The surface we are looking at belongs to an ABM domain-containing protein, and it runs from a helical face, across a loop, to a strand. Our binder, a nanobody, covered a mixture of hydrophobic side chains, charges and exposed backbone there. Every structure and binding outcome here was computed, not measured.

Here is the target: MEKTSVIRMWITNKKTREITAAMNESMVAFLSVAAENGCIGSTFAEDEERIIVYTMWSDEMTLENFRSSKEYQSHEGNIIQSFVAAGFEIPDDILFNSTATILFSN

And here is the starting nanobody: EVQLLESGGGEVQPGGSLRLSCAASGFTISSYWMHWYRQAPGKQREWVSTILRGGVIVYAESVKGRFTISRDNAKNTLYLQMSSLRAEDTAVYYCARLSLDKSKVDVWGQGTLVTVKP

This is the structural model for those sequences.
């Protein structure tokens, strides 16, 4: 069976809020752990309206194994707590949160 | 068939307590992010609290320290323990399930009315 590379996207409505130190710390910790668990690339970025997180994986099974782990769930919880502490409303501020097949990447 | 059914609403004095229940059927609540929302008369529905799959809990600032979300996985039931109730807590309370892709609430309960008397 041919492996299918995927990207996991999390896009959040920033509204008038700012990224706090706690949000940055929890996200960087999560992305570091993702790299230890098979993530082959990631981006944590923002524009005026959105906070944008991508993770890239060589196959969907590796991503899903990580997403099912207690380690993933612990870091996910830390991220959500930091966003709520900064005034984000969950799930209402989630604009996009899904996995897509990578058709091309360098 | 996927359903959420709230119960436990009623009238209470300021400073009082109530426990809301949300019985889930057709799915396992521990596999989803589960939420409480509320809607006061004439206002937009607002988020109250969330419990993630791993058991991590978050609250809206307005209810933090007064409300406790929990779940009983054996009974497939979500709870909201409300204490120190105030007039502004008067609302219809809804149980909600976030879709697995986490893009939207895809199941709502029908709501249970909580009235905090002036």
């Amino acid at each position: 069976m041919e492996k299918t590379s995927v990207i996991r996207m999390w896009i959040t409505n920033k509204k008038t809020r700012e990224i706090t130190a706690a949000m940055n710390e929890s996200m960087v910790a999560f992305l570091s752990v993702a790299a230890e668990n098979g993530c082959i690339g990631s981006t944590f970025a923002e524009d005026e309206e959105r906070i944008i997180v991508y993770t890239m994986w060589s196959d969907e099974m590796t991503l899903e194994n990580f997403r099912s782990s207690k380690e993933y769930q612990s870091h996910e919880g830390n991220i959500i707590q930091s966003f709520v502490a900064a005034g984000f409303e969950i799930p209402d501020d989630i604009l996009f949160n899904s996995t897509a097949t990578i058709l091309f990447s360098n | 068939e996927v359903q959420l059914l709230e119960s436990g609403g009623g009238e209470v004095q300021p400073g009082g307590s109530l426990r809301l229940s949300c019985a889930a059927s057709g799915f396992t609540i521990s596999s989803y992010w589960m939420h409480w929302y509320r809607q006061a008369p004439g206002k937009q529905r607002e988020w109250v609290s969330t419990i993630l799959r791993g058991g991590v809990i978050v609250y809206a600032e307005s209810v933090k320290g007064r409300f406790t979300i929990s779940r009983d996985n054996a009974k497939n039931t979500l709870y909201l323990q409300m204490s120190s109730l105030r007039a502004e807590d008067t609302a219809v309370y809804y149980c909600a399930r976030l879709s697995l892709d986490k893009s939207k609430v895809d199941v709502w309960g029908q709501g249970t009315l909580v009235t905090v008397k002036p």

Numbering runs sequentially along each chain, with no antibody scheme. Each design was made from the best so far, which I'll call the parent.

We begin with H35W, in the binder's CDR1, where His35 rested against target Pro91. This change was predicted to worsen binding greatly. The model could not place the binder reliably, perhaps because tryptophan was too bulky to fit against the target's loop.

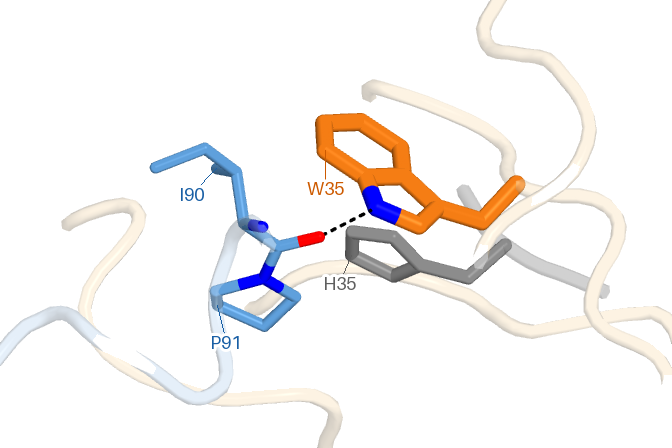
H35W beside target Ile90 and Pro91, with the old side chain gray, the new one orange and target residues blue. Here and below, any dashes link polar atoms that lie close in one sampled model; a bond that most other predictions lack is treated as absent in the text.

Next came H35F+L98F, where both old residues leaned on target Pro91. From what the model said, the pair likely diminished binding severely. No dependable pose emerged. Two rings may have crowded one spot, though neither can be blamed alone.

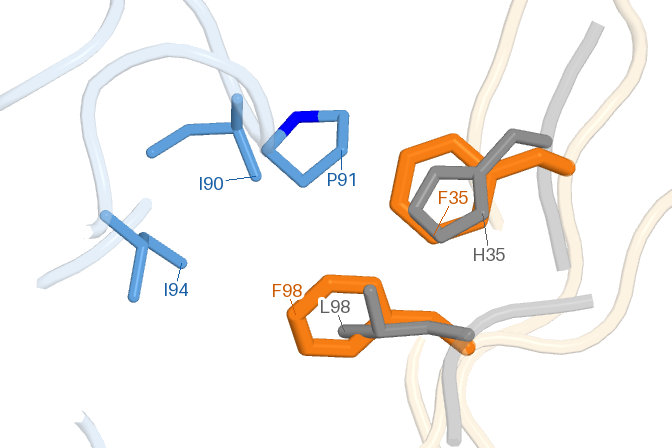
H35F+L98F near target Ile90, Pro91 and Ile94.

V56A+L100P replaced a CDR2 valine lying on target Gly77 and Gln81 and a CDR3 leucine grazing target Arg67. Predicted binding: far down against the parent. The placement was uncertain, so contacts offered no explanation.

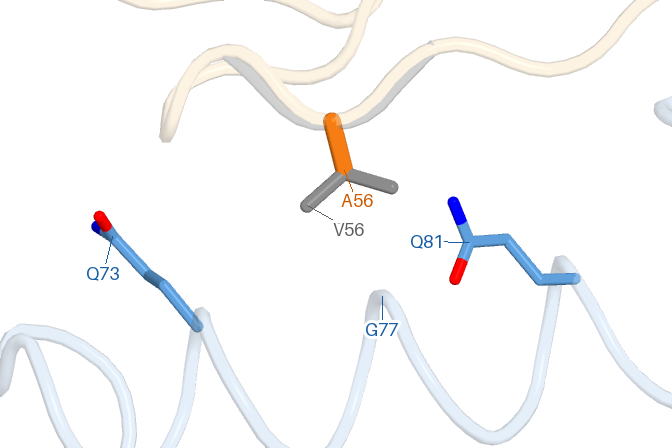
V56A, laid onto the parent's pose, near target Gln73, Gly77 and Gln81.

R53Y replaced a CDR2 arginine that hydrogen-bonded to the backbone of target Arg67, close to that residue's positive charge. Set against the parent, its computed binding was far inferior, with no trustworthy pose. Possibly the hydrogen bond had been worth more than the repulsion cost.

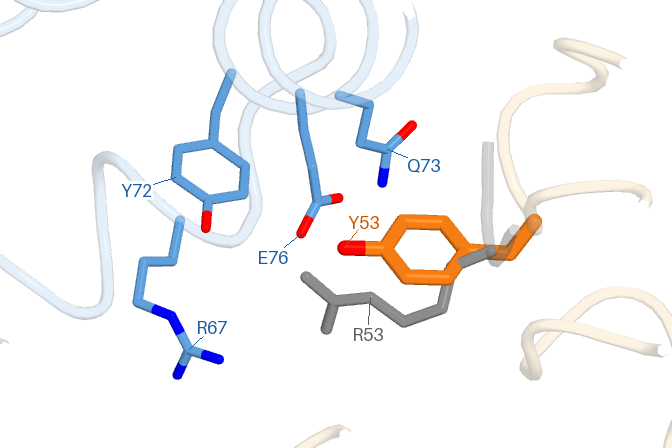
R53Y among target Arg67, Tyr72, Gln73 and Glu76.

L52I+G54N+V56S altered CDR2 along the target's helix, where binder Leu52 had covered Glu76 and Ile80, Gly54 had brushed Gln73, and Val56 had met Gly77 and Gln81. Following these changes, the target was expected to be bound far worse than by the parent. With no settled pose, the cause stayed open.

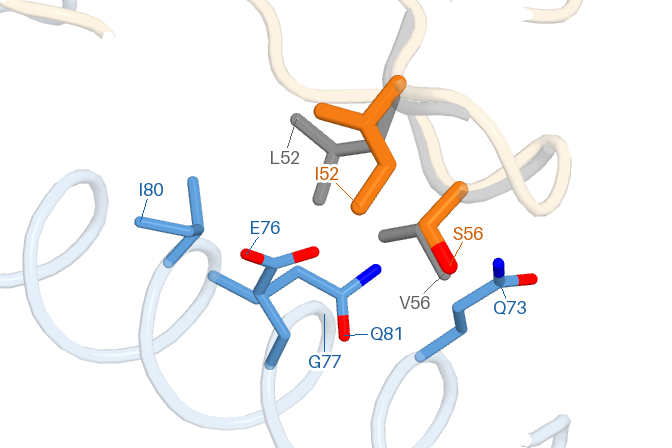
L52I+V56S, laid onto the parent's pose, beside target Glu76, Gly77, Ile80 and Gln81.

W33L exchanged the CDR1 tryptophan that spanned target Glu76, Ile80 and Ile90. In predicted binding, this design badly underperformed the parent. It had no convincing placement, and leucine was probably too small to bridge helix and loop as the broad ring had.

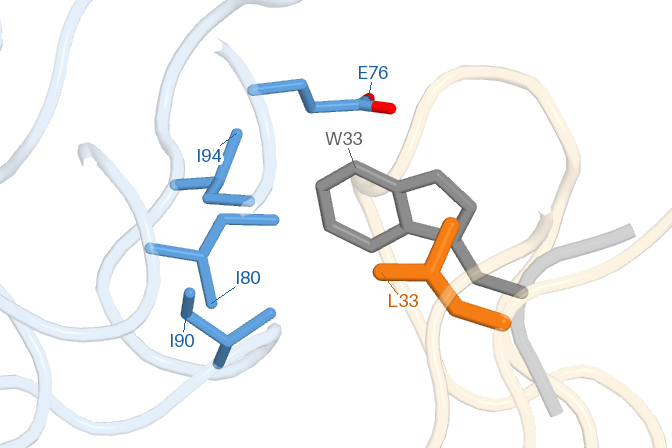
W33L facing target Glu76, Ile80, Ile90 and Ile94.

Consider W33Y+R53Y+K102S, which replaced that tryptophan, the arginine bonded to target Arg67, and a CDR3 lysine. On the target, the lysine had formed a salt bridge with Glu76, touched Asn97 and sat near Arg8 and Arg67. Modelled binding worsened greatly, leaving no reliable pose. R53Y had done similar harm alone, so we learn little about its companions.

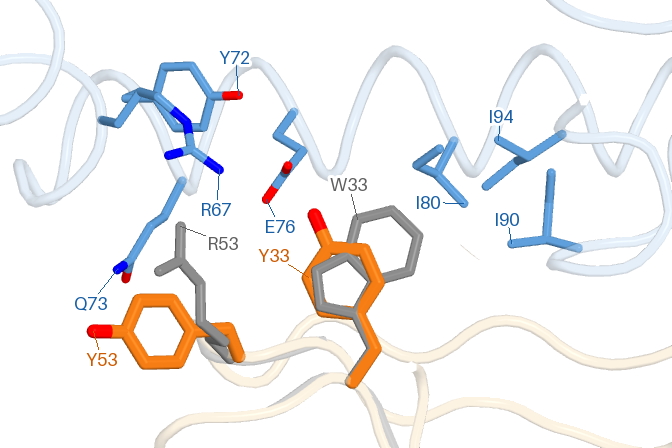
W33Y+R53Y, laid onto the parent's pose, near target Arg67, Glu76, Ile80 and Ile90.

V56T changed only the valine over target Gly77 and Gln81. According to the model, it likely enhanced binding, and this design became the parent. Threonine kept both contacts, while binder Arg53 no longer sat close to the charge of target Arg67. Keeping valine's branched shape while adding a hydroxyl plausibly suited this partly polar patch.

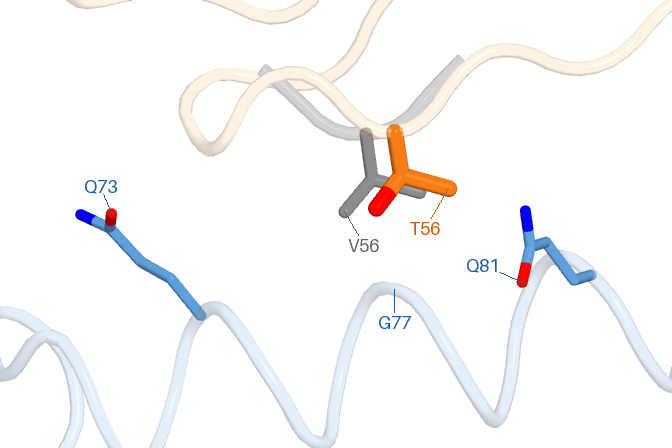
V56T beside target Gln73, Gly77 and Gln81.

L52R+G54S+K102S replaced the leucine on target Glu76 and Ile80, the glycine near target Gln73, and the lysine bonded to target Glu76 and Asn97. Computed binding: sharply down against the parent. The pose was unresolved. Putting a charge against hydrophobic Ile80 and giving up a salt bridge are both possible reasons.

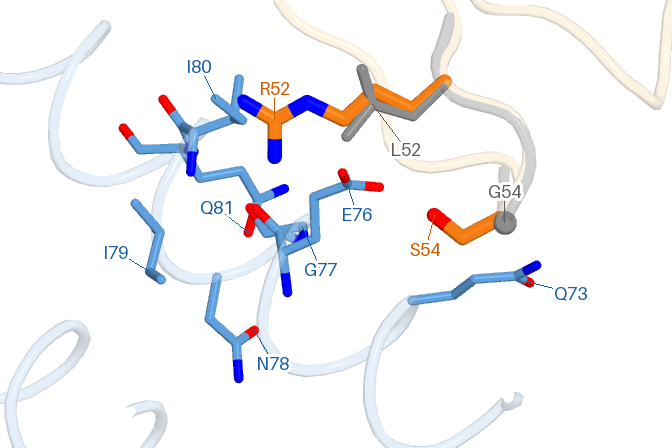
L52R+G54S, laid onto the parent's pose, near target Gln73, Glu76 and Ile80.

L100P+K102H changed the leucine skimming target Arg67 and the lysine that paired with target Glu76 but lay near Arg67's like charge. Set against the parent, its predicted binding was superior, and both changes were carried forward. The binder's Pro100 backbone and His102 each hydrogen-bonded to Arg67, and the backbone bond to target Asn97 survived. Binder Arg53 also met target Gln73 and approached Arg67 again. The new bonds may have outweighed the lost salt bridge, though neither change was isolated.

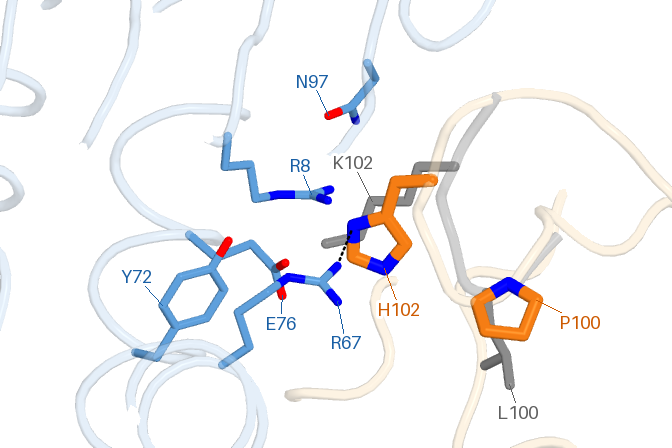
L100P+K102H among target Arg8, Arg67, Glu76 and Asn97.

I57T+S103Q replaced a CDR2 isoleucine that hardly reached target Gln81 and a CDR3 serine resting on target Asn97. Following these changes, the target was expected to be bound about as well as by the parent, which stayed. Binder Gln103 lay along target Ile94, Leu95 and Phe96 and hydrogen-bonded to the Leu95 backbone. But binder Asp101 and His102 lost hydrogen bonds, perhaps cancelling the gain.

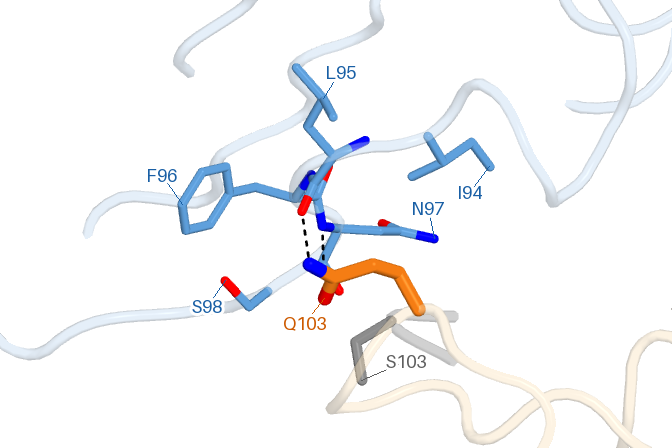
S103Q along target Ile94, Leu95, Phe96 and Asn97.

H35G+I57T+S103Q repeated that pair and also removed the histidine side chain lying on target Pro91. Its modelled binding far outperformed the parent's, and all three changes were kept. Binder Gly35 made no lasting contact, while Gln103 held target Leu95 and Phe96. Binder Tyr37 left target Asp92 and took over from binder Trp47 in hydrogen-bonding to the backbone of target Ile90, and binder Thr50 now met that isoleucine too.

Since the pair alone had been about neutral, H35G made the difference, at least in their company. Making room probably let the target's loop settle closer, which would also fit the poor predictions for designs with larger rings here.

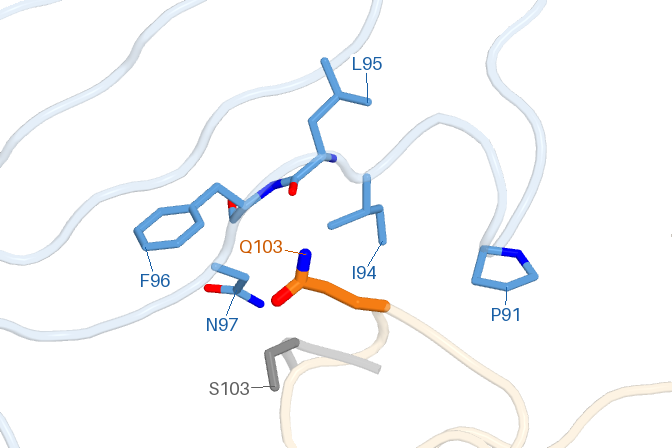
S103Q with target Pro91, Leu95, Phe96 and Asn97.

Now consider T56A+H102K, which replaced the threonine on target Gly77 and Gln81 and a histidine by then only brushing target Glu76, Pro91, Ile94 and Asn97. Predicted binding worsened greatly. Alanine scarcely reached the helix, and lysine only grazed Asn97. Although CDR3 gained other hydrogen bonds, binder Gln103 let go of target Leu95 and Phe96, and binder Thr50 left target Ile90. Lost packing may explain this, but either change could be responsible.

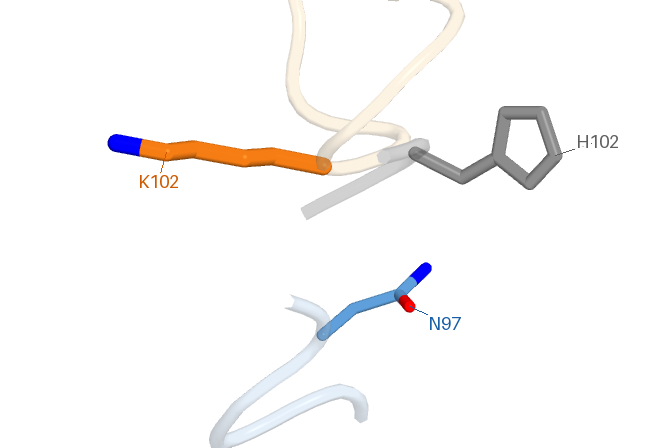
H102K near target Asn97, with the parent laid onto the new pose.

Y59R+D101E+V105A replaced a tyrosine and a valine lightly touching target Val84 and Pro91, respectively, and an aspartate whose backbone bonded to target Asn97. From what the model said, binding likely diminished a great deal. Binder Glu101 formed salt bridges with target Arg8 and Arg67 but approached the target's negative Glu64, while bonds to the target backbone at Ile90 and Leu95 disappeared. The new charge pairs apparently could not compensate.

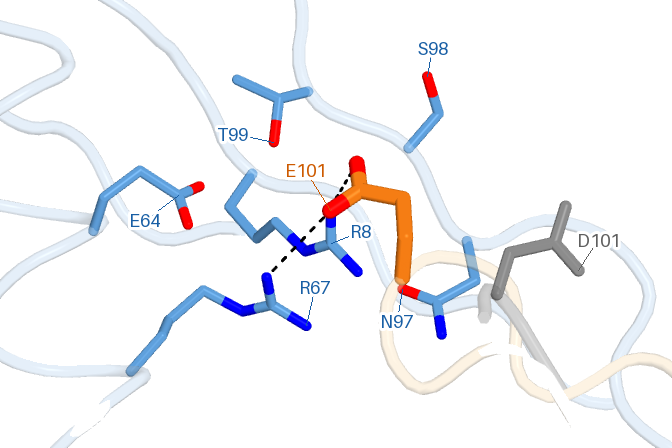
D101E among target Arg8, Glu64, Arg67 and Asn97.

H102M changed just the histidine, with its faint contacts to target Glu76, Pro91, Ile94 and Asn97. Expected binding: far down against the parent. Methionine brushed only the last two, and binder Tyr37 and Thr50 lost their packing against target Pro91 and Ile90. The polar ring may have helped position the binder, though its own contacts hardly explain so large an effect.

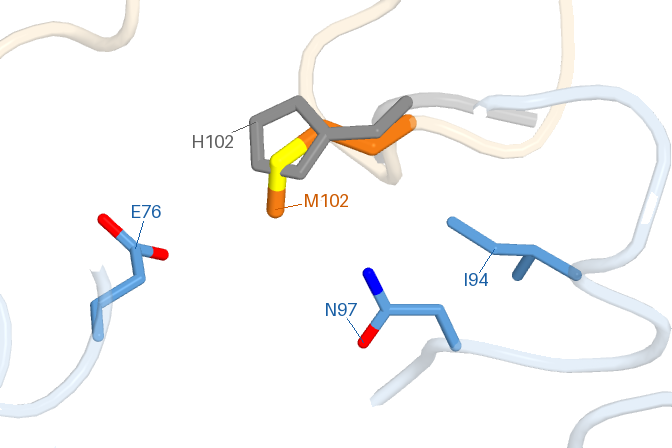
H102M near target Glu76, Ile94 and Asn97.

Q103N+K104G shortened the glutamine holding target Leu95 and Phe96 and removed a lysine just touching target Pro91. Set against the parent, its computed binding was far inferior. Binder Asn103 made only glancing contacts, and binder Tyr37 and Thr50 lost their hold on the loop, although binder Asp101 gained a salt bridge to target Arg8. Asparagine may have been too short for the strand, or glycine may have loosened CDR3.

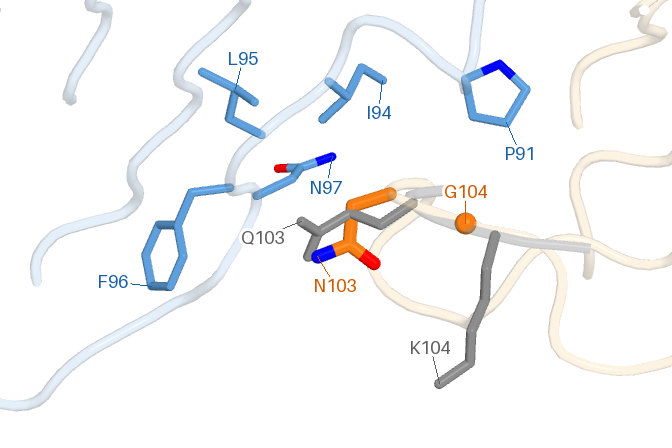
Q103N+K104G beside target Pro91, Ile94, Leu95 and Phe96.

T50F replaced the CDR2 threonine sitting against target Ile90. Its predicted binding fell far short of the parent's. Phenylalanine still touched Ile90, and binder Gln103 gained contacts with target Ile94. However, the binder's framework lost packing, Tyr37 with target Pro91 and Trp47 with target Glu89 and Ile90. The ring probably wedged the loop away.

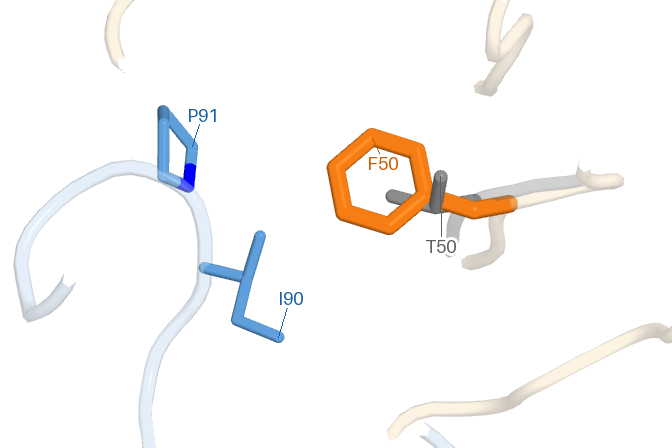
T50F against target Ile90 and Pro91.

So the best design overall carried H35G+V56T+I57T+L100P+K102H+S103Q. It had a confidently modelled interface and was predicted to bind far better than the start.

Here is its sequence: EVQLLESGGGEVQPGGSLRLSCAASGFTISSYWMGWYRQAPGKQREWVSTILRGGTTVYAESVKGRFTISRDNAKNTLYLQMSSLRAEDTAVYYCARLSPDHQKVDVWGQGTLVTVKP

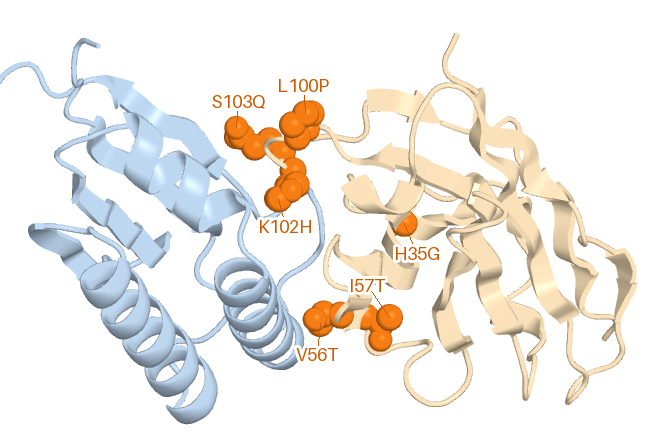
The whole final complex, with the target pale blue, the binder pale orange and side chains that differ from the start as orange spheres.

What, then, did this target want? The predictions favored hydrophobic cover for its Ile80, Val84, Ile90 and Pro91, supplied by the binder's aromatic Trp33, Tyr37 and Trp47 and aliphatic Leu52, Val58 and Leu98. They favored room for the target's loop, with glycine at binder position 35 and a compact threonine at 50. Around that core, the binder did best with a branched, polar Thr56, Arg53 paired with target Glu76, Pro100 together with His102, and Gln103 long enough to reach the backbone of target Leu95.

The things to avoid in the binder were bulk at 35 or 50, leucine at 33, tyrosine at 53 and methionine at 102. Designs that shortened 56 or 103 also fared poorly, though always alongside other changes. And extra salt bridges did not rescue predicted binding when the hold on the target's loop and strand was lost.